# Editing a minibinder against Arp2/3 complex subunit 3

A tryptophan beside a lysine marks this site on actin-related protein 2/3 complex subunit 3, part of the machinery that branches actin filaments. Around it lie other aromatic rings and several positive charges.

Target sequence: MPAYHSAFNSLQVKKIGSMAILPVKTKKGMAALKEDGDDIIDEALALFRANVFFRNFEIQGDADRVLIYLILFISECLNKINKNTSYNDGQKILGALGLENNFVVPGDAGFPLAALYSTPANRNEADTLRQYIGQLRQELVNRLIPILYPTQSMPSKWWMSFQKRKFMNKSF

Starting 70-residue binder: MLEKKKKLKAELMEEFRKKLGNPSEGQEELFSMFLDVILYEGDYDVLDKDDVKEIREPAEEFIEFIKKHR

Here is the predicted structure of the unmutated complex.
């Protein structure tokens, strides 16, 4: 049973470390502004419930590598909270996670799926990739919080049901 | 295990089959695993009316997703 792939695999964009530098629906960050429709972050949030079950993922394009990263990051977010984490605490915990600067990227020791990614060619590309991934992390958290806390109280029970799932048997 | 959870899963699997017509074995397995996680690994001890609504909405969205990506 094959996993679901990114619709953005066919988009001709710059890539660093085999990751597509895709437009994002925010002016904050280095990626180009996507003005309407779904972006890669919306896609990752939508595909999470399907892809999280797969232990194997055959990469079909550079956007799939961004999708893989974001699905793993969603799992990391879910594992920072539990069923008793209030909206206020969830915002603080996940906000801090989204603003972290020492996350691992392709090329770093400890990156969980290193074999599927290329190391950035030089320091400038590595810095740009880190800025891009930082933008993705921040924006994903901003969109995930209202999804996890639809009534601004306790987290969604069905989202928290996936807390123990490990996409591709990997975690950050 | 509550008979209510088994009944809800059976209802949603039947809706899934009706909407897809002839789903593949892989599509059935995917939807079944999705429901199993929510119903049996999730924190739905009572499965009251609000819980059922909270489960039906993402389940029906997922049915449309799988149908769209046939």
């Amino acid at each position: 049973m094959p996993a679901y792939h990114s619709a953005f695999n066919s988009l001709q964009v710059k890539k660093i470390g085999s990751m597509a530098i895709l437009p994002v629906k925010t002016k904050k960050g280095m990626a180009a502004l996507k003005e309407d429709g779904d972006d890669i972050i919306d896609e990752a949030l939508a595909l999470f419930r399907a892809n999280v079950f797969f232990r194997n993922f055959e990469i079909q394009g550079d956007a799939d590598r961004v999708l893989i990263y974001l699905i793993l990051f969603i799992s990391e977010c879910l594992n920072k909270i539990n069923k008793n984490t209030s909206y206020n605490d969830g915002q603080k915990i996940l906000g801090a996670l989204g603003l972290e600067n020492n996350f691992v990227v392709p090329g770093d020791a400890g990156f969980p799926l290193a074999a599927l990614y290329s190391t950035p060619a030089n320091r400038n590309e590595a810095d740009t990739l880190r800025q891009y991934i930082g933008q993705l992390r921040q924006e994903l958290v901003n969109r995930l919080i209202p999804i996890l806390y639809p009534t601004q109280s306790m987290p969604s029970k069905w989202w928290m049901s996936f807390q123990k799932r490990k996409f591709m048997n990997k975690s950050f | 295990m509550l008979e209510k959870k088994k009944k809800l899963k059976a209802e949603l699997m039947e809706e899934f089959r009706k909407k897809l017509g002839n789903p593949s074995e892989g599509q059935e397995e995917l939807f079944s695993m999705f429901l199993d996680v929510i119903l049996y690994e999730g924190d739905y001890d009572v499965l009251d009316k609000d819980d059922v609504k909270e489960i039906r909405e993402p389940a029906e969205e997922f049915i449309e997703f799988i149908k769209k990506h046939r």

The binder's second helix lays L30, M33, F34, V37 and I38 across a target surface that includes F53, W158 and F162. The following loop meets target K83 and K157, and the third helix runs past target W158 and R49 to Y4.

Every structure and binding effect here is computed, not measured. Each mutant is built on the running best and compared with it, and edited positions always belong to the binder.

## 1. L30Y+F65V

L30Y+F65V comes out far behind the starting design in the prediction. In helix 2, tyrosine trades leucine's contacts with target M1 and Y4 for target F53, F54 and nearby backbone hydrogen bonds. In helix 3, valine also loses target Y4, so that end of the site probably lacks cover.

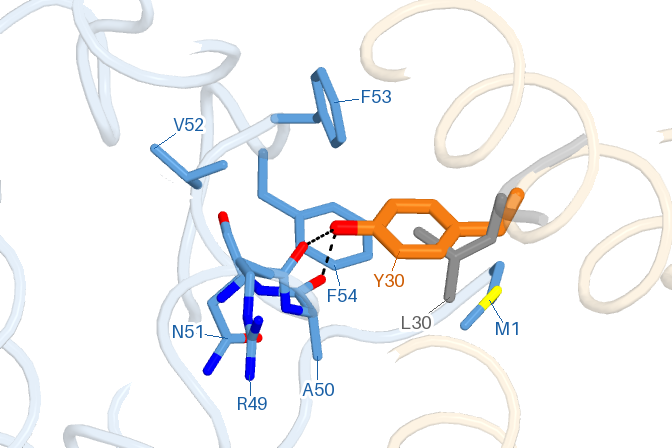
L30Y near target M1 and R49 through F54, with the old side chain gray, the new one orange and target residues blue. Each close-up shows one of several predicted models, with close polar atoms joined by dashes; the discussion ignores those that don't recur across predictions.

## 2. Y44F+F65Y

Y44F+F65Y underperforms in silico. Loop residue 44 loses its hydroxyl and its hydrogen bond to the backbone of target W158, while residue 65 gains a hydroxyl and still rests on target Y4 and L47. Either the missing bond or the added polarity could be responsible.

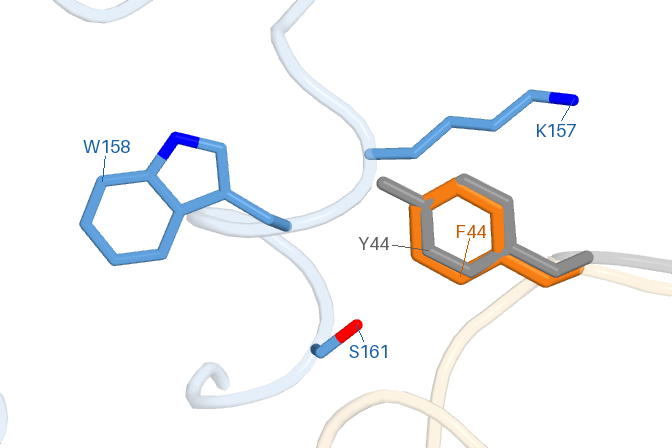
Y44F beside target K157, W158 and S161.

## 3. L30Y

L30Y alone is less likely to bind, by the model. Tyrosine hydrogen-bonds to the backbone of target R49, A50 and N51 but leaves target Y4, suggesting that these bonds cannot replace leucine's fit. The setback is smaller than in mutant 1, implying that F65V adds harm there.

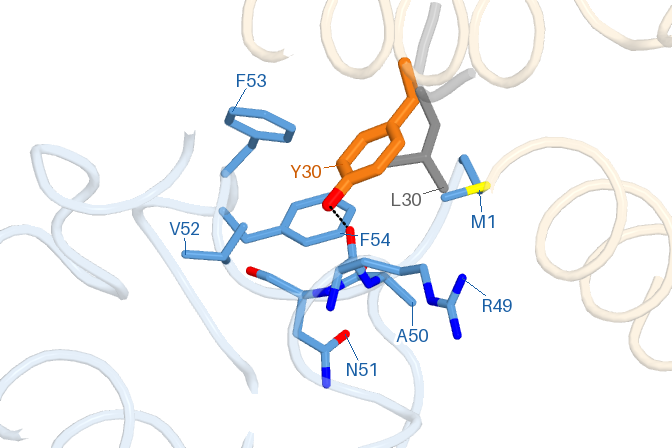
L30Y among target M1, A50, N51, F53 and F54.

## 4. D43F+F65R

The prediction puts D43F+F65R far behind. Phenylalanine in the loop reaches target K157, M160 and S161 but sacrifices the salt bridge to target K83. Arginine leaves target Y4 and brings a charge against nonpolar target A46 and L47. Binder E61 also loses its bridge to target R49, so the costs may be widely spread.

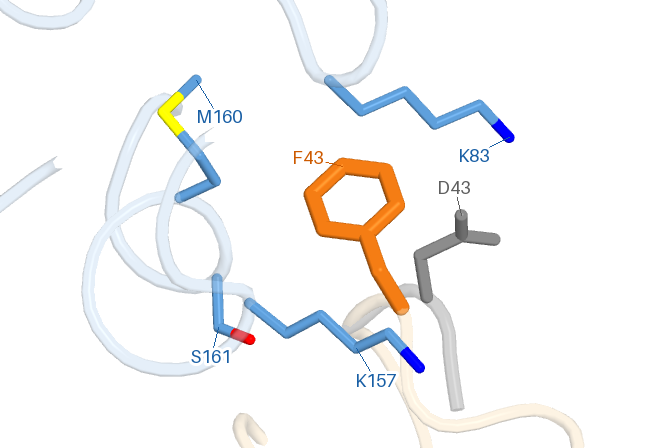
D43F with target K83, K157, M160 and S161.

## 5. I38V+E54P

With I38V+E54P, the design underperforms in silico. The shorter valine keeps target W158 but no longer reaches target F162. Proline removes glutamate's hydrogen bond to the backbone of target K157 and may distort helix 3, where binder D51 loses its salt bridge to that lysine.

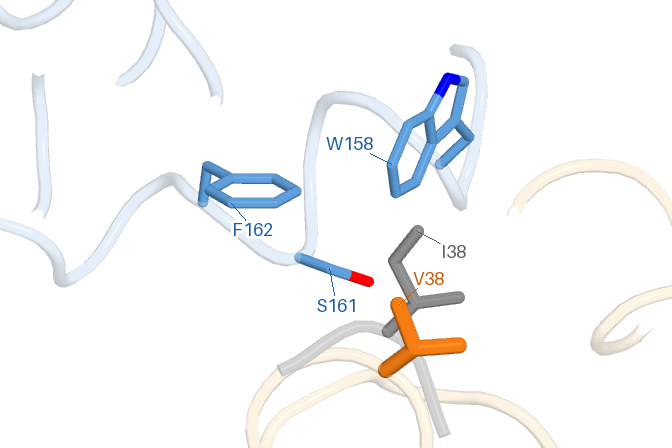
I38V next to target W158, S161 and F162.

## 6. H69R

H69R comes out ahead in the prediction and replaces the starting design as the running best. At the end of helix 3, arginine lies against target Y4, as histidine does, and distant binder D43 gains a backbone hydrogen bond to target K157. A long side chain with a flat, charged tip may suit the tyrosine ring, though the contacts do not settle the cause.

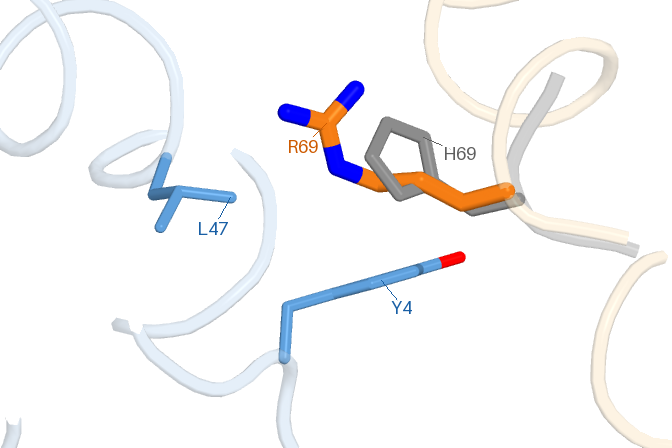
H69R beside target Y4 and L47.

## 7. G42H+R69V

By the model, G42H+R69V is less likely to bind than the H69R design. Histidine in the loop only grazes target S161, and neighbouring binder D43 loses its hold on target K83 and K157. Valine still meets target Y4. A loop disturbed by losing flexible glycine is plausible, but so is a cost from removing arginine.

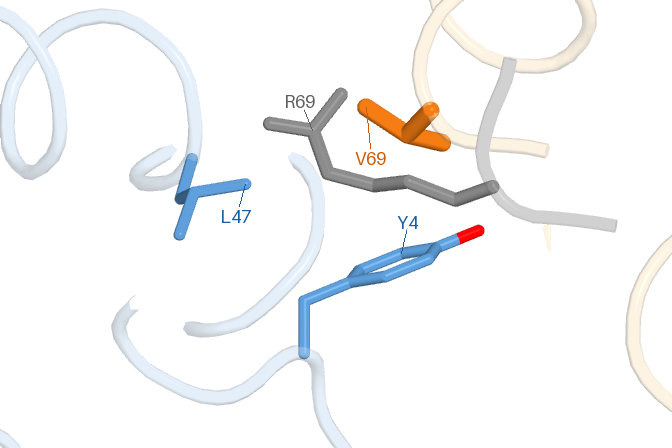
R69V beside target Y4 and L47.

## 8. E41D+G42E

E41D+G42E falls behind in the prediction. Aspartate, one carbon shorter than glutamate, loses the salt bridge from the end of helix 2 to target R165. The new loop glutamate touches target K157 and hydrogen-bonds to target S161, apparently without making up the difference.

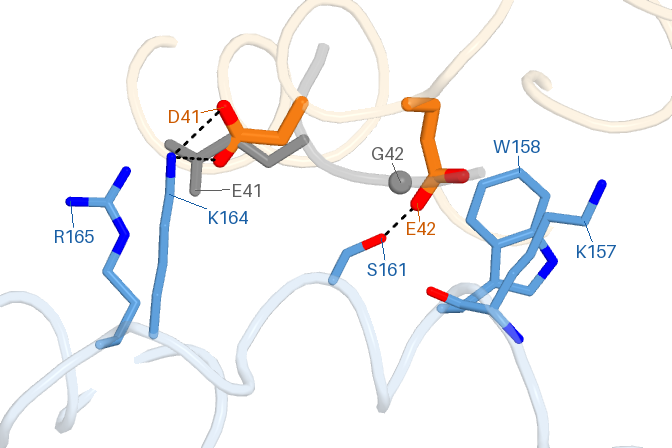
E41D+G42E near target K157, S161, K164 and R165.

## 9. E54M+R69V

In silico, E54M+R69V underperforms badly. Methionine leans on target K157 but does not reproduce glutamate's hydrogen bond to its backbone, and binder Y44 and P58 lose hydrogen bonds too. Valine again retains target Y4. A weakened polar network may explain the drop, although neither edit is tested alone.

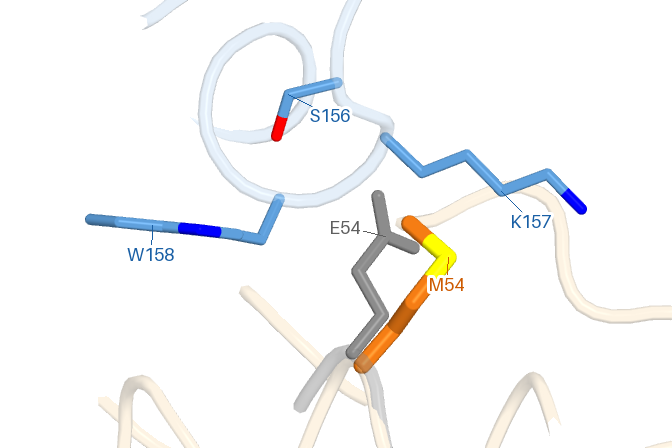
E54M with target S156, K157 and W158.

## 10. K4T+P58G

K4T+P58G is much less likely to bind, by the model. Position 4, in helix 1, makes no lasting target contact with either side chain. Glycine in helix 3 gives up most of proline's contact with target W158 and the backbone hydrogen bond to target R49. That makes P58G the likelier cause, though threonine could also destabilize its helix.

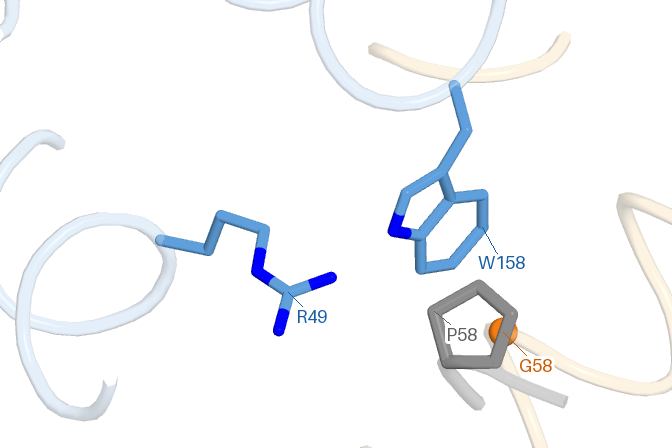
P58G near target R49 and W158.

## 11. E54R

The charge reversal E54R comes out behind in the prediction. Arginine places a positive charge near target K157, where glutamate accepts a hydrogen bond from the backbone. Repulsion probably compounds the loss of that bond, which the proline and methionine variants also lack.

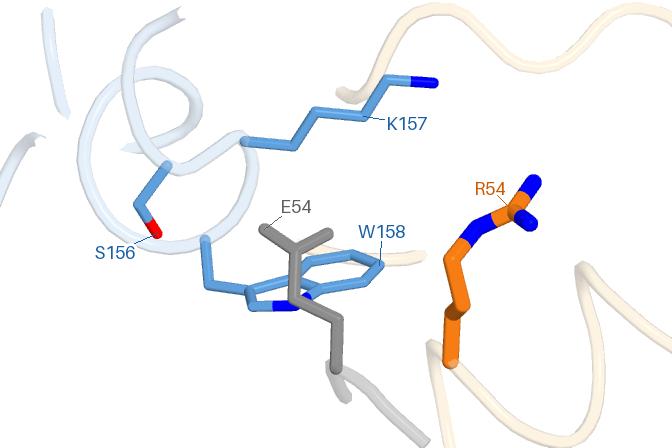
E54R with target S156, K157 and W158.

## 12. L30I

L30I underperforms by a wide margin in silico. Leucine nestles against target M1, Y4 and A50, whereas isoleucine contacts target F54 instead. The two are the same size but branch at different carbons, so, as with tyrosine, shape seems to be the issue.

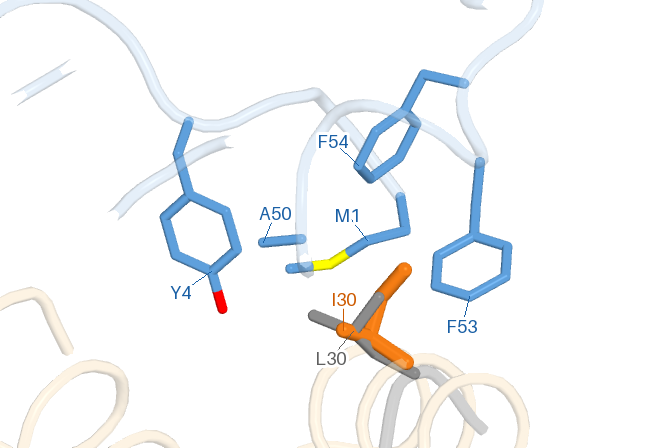
L30I among target M1, Y4, A50, F53 and F54.

## 13. I66V

The model rates I66V less likely to bind. Both side chains merely brush target Y4 from helix 3, and the interface contacts do not explain the result.

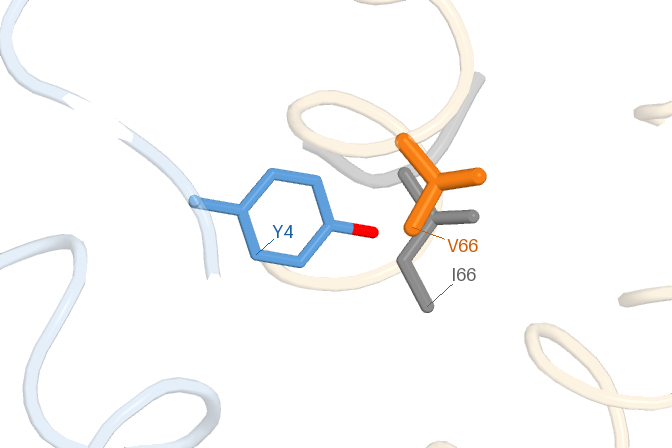
I66V near target Y4.

## 14. I38H+F65L

I38H+F65L lands far behind in the prediction. Histidine keeps target W158 and F162 but puts a polar ring on a hydrophobic patch, while leucine holds target L47 and loses target Y4. Either could hurt, and a new salt bridge from binder R69 to target E43 does not rescue the pair.

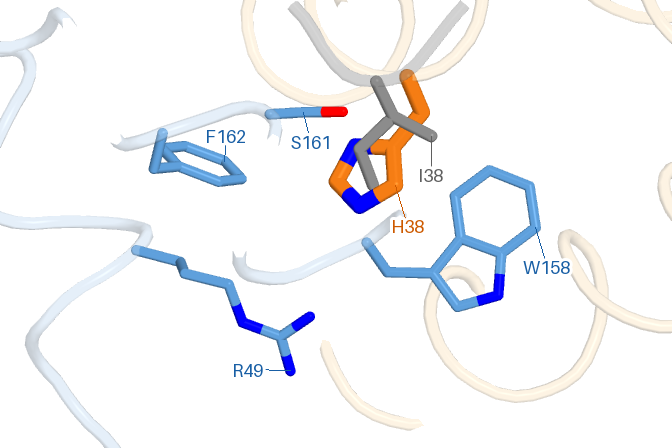
I38H with target R49, W158, S161 and F162.

## 15. I38L+P58D

I38L+P58D outperforms the H69R design in silico, and both edits join the running best. Leucine stays on target W158 while releasing target F162. Aspartate exchanges proline's contacts for a salt bridge to target R49, and the loop shifts, losing the bridge from binder D43 to target K83 and the bond from binder Y44 to target W158. The new charge pair is an appealing explanation, but the two edits cannot be separated.

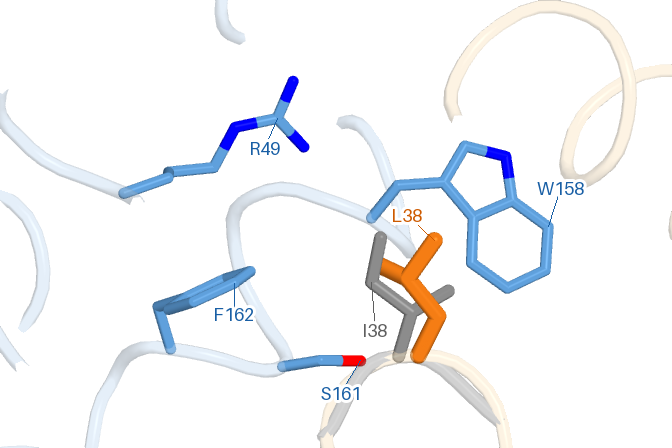
I38L with target R49, W158, S161 and F162.

## 16. F34V

F34V leaves the design far less likely to bind, by the model. From the middle of helix 2, phenylalanine spans target R49, F53 and F162. Valine keeps only F53 of these and picks up target W158, probably leaving the centre of the interface underfilled.

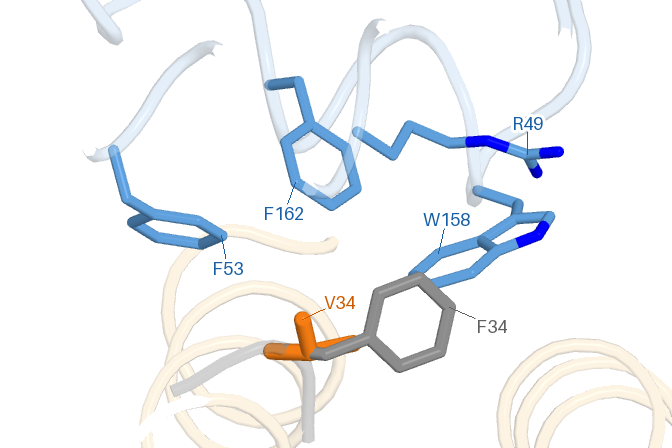
F34V among target R49, F53, W158 and F162.

## What this target wants

The overall best carries I38L+P58D+H69R and comes out far ahead of the start in the prediction, with a confidently modelled interface.

Final sequence: MLEKKKKLKAELMEEFRKKLGNPSEGQEELFSMFLDVLLYEGDYDVLDKDDVKEIREDAEEFIEFIKKRR

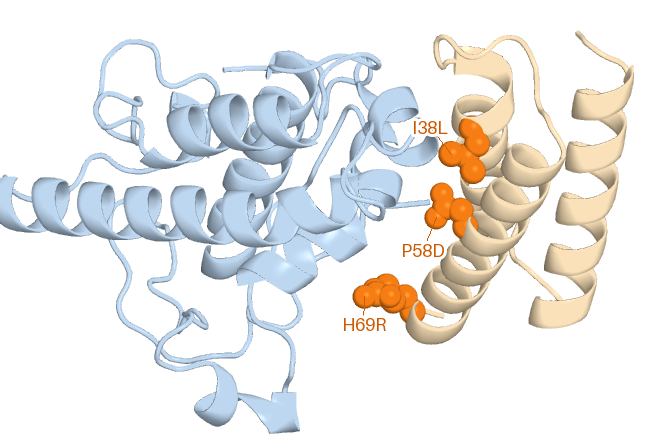
The final complex, with the target pale blue, the binder pale orange and side chains that differ from the start as orange spheres.

The predictions favor a closely fitted hydrophobic core: leucine at binder position 30 against target M1, Y4 and A50, phenylalanine at 34 against target F53 and F162, leucine at 38 on target W158, and phenylalanine at 65 over target Y4 and L47.

Around that core, they favor acids facing the target's positive charges, pairing binder E41, D51 and D58 with target R165, K157 and R49, respectively. They also favor glutamate at binder position 54, hydrogen-bonding in the target's K157 and W158 region, and arginine at 69 against target Y4.

The changes to avoid, by the model, are tyrosine or isoleucine at binder position 30, valine at 34 or 66, and a positive charge at 54. Replacing binder F65, shortening E41 or altering loop residues 42 to 44 also looks unfavorable, though that evidence comes only from paired edits.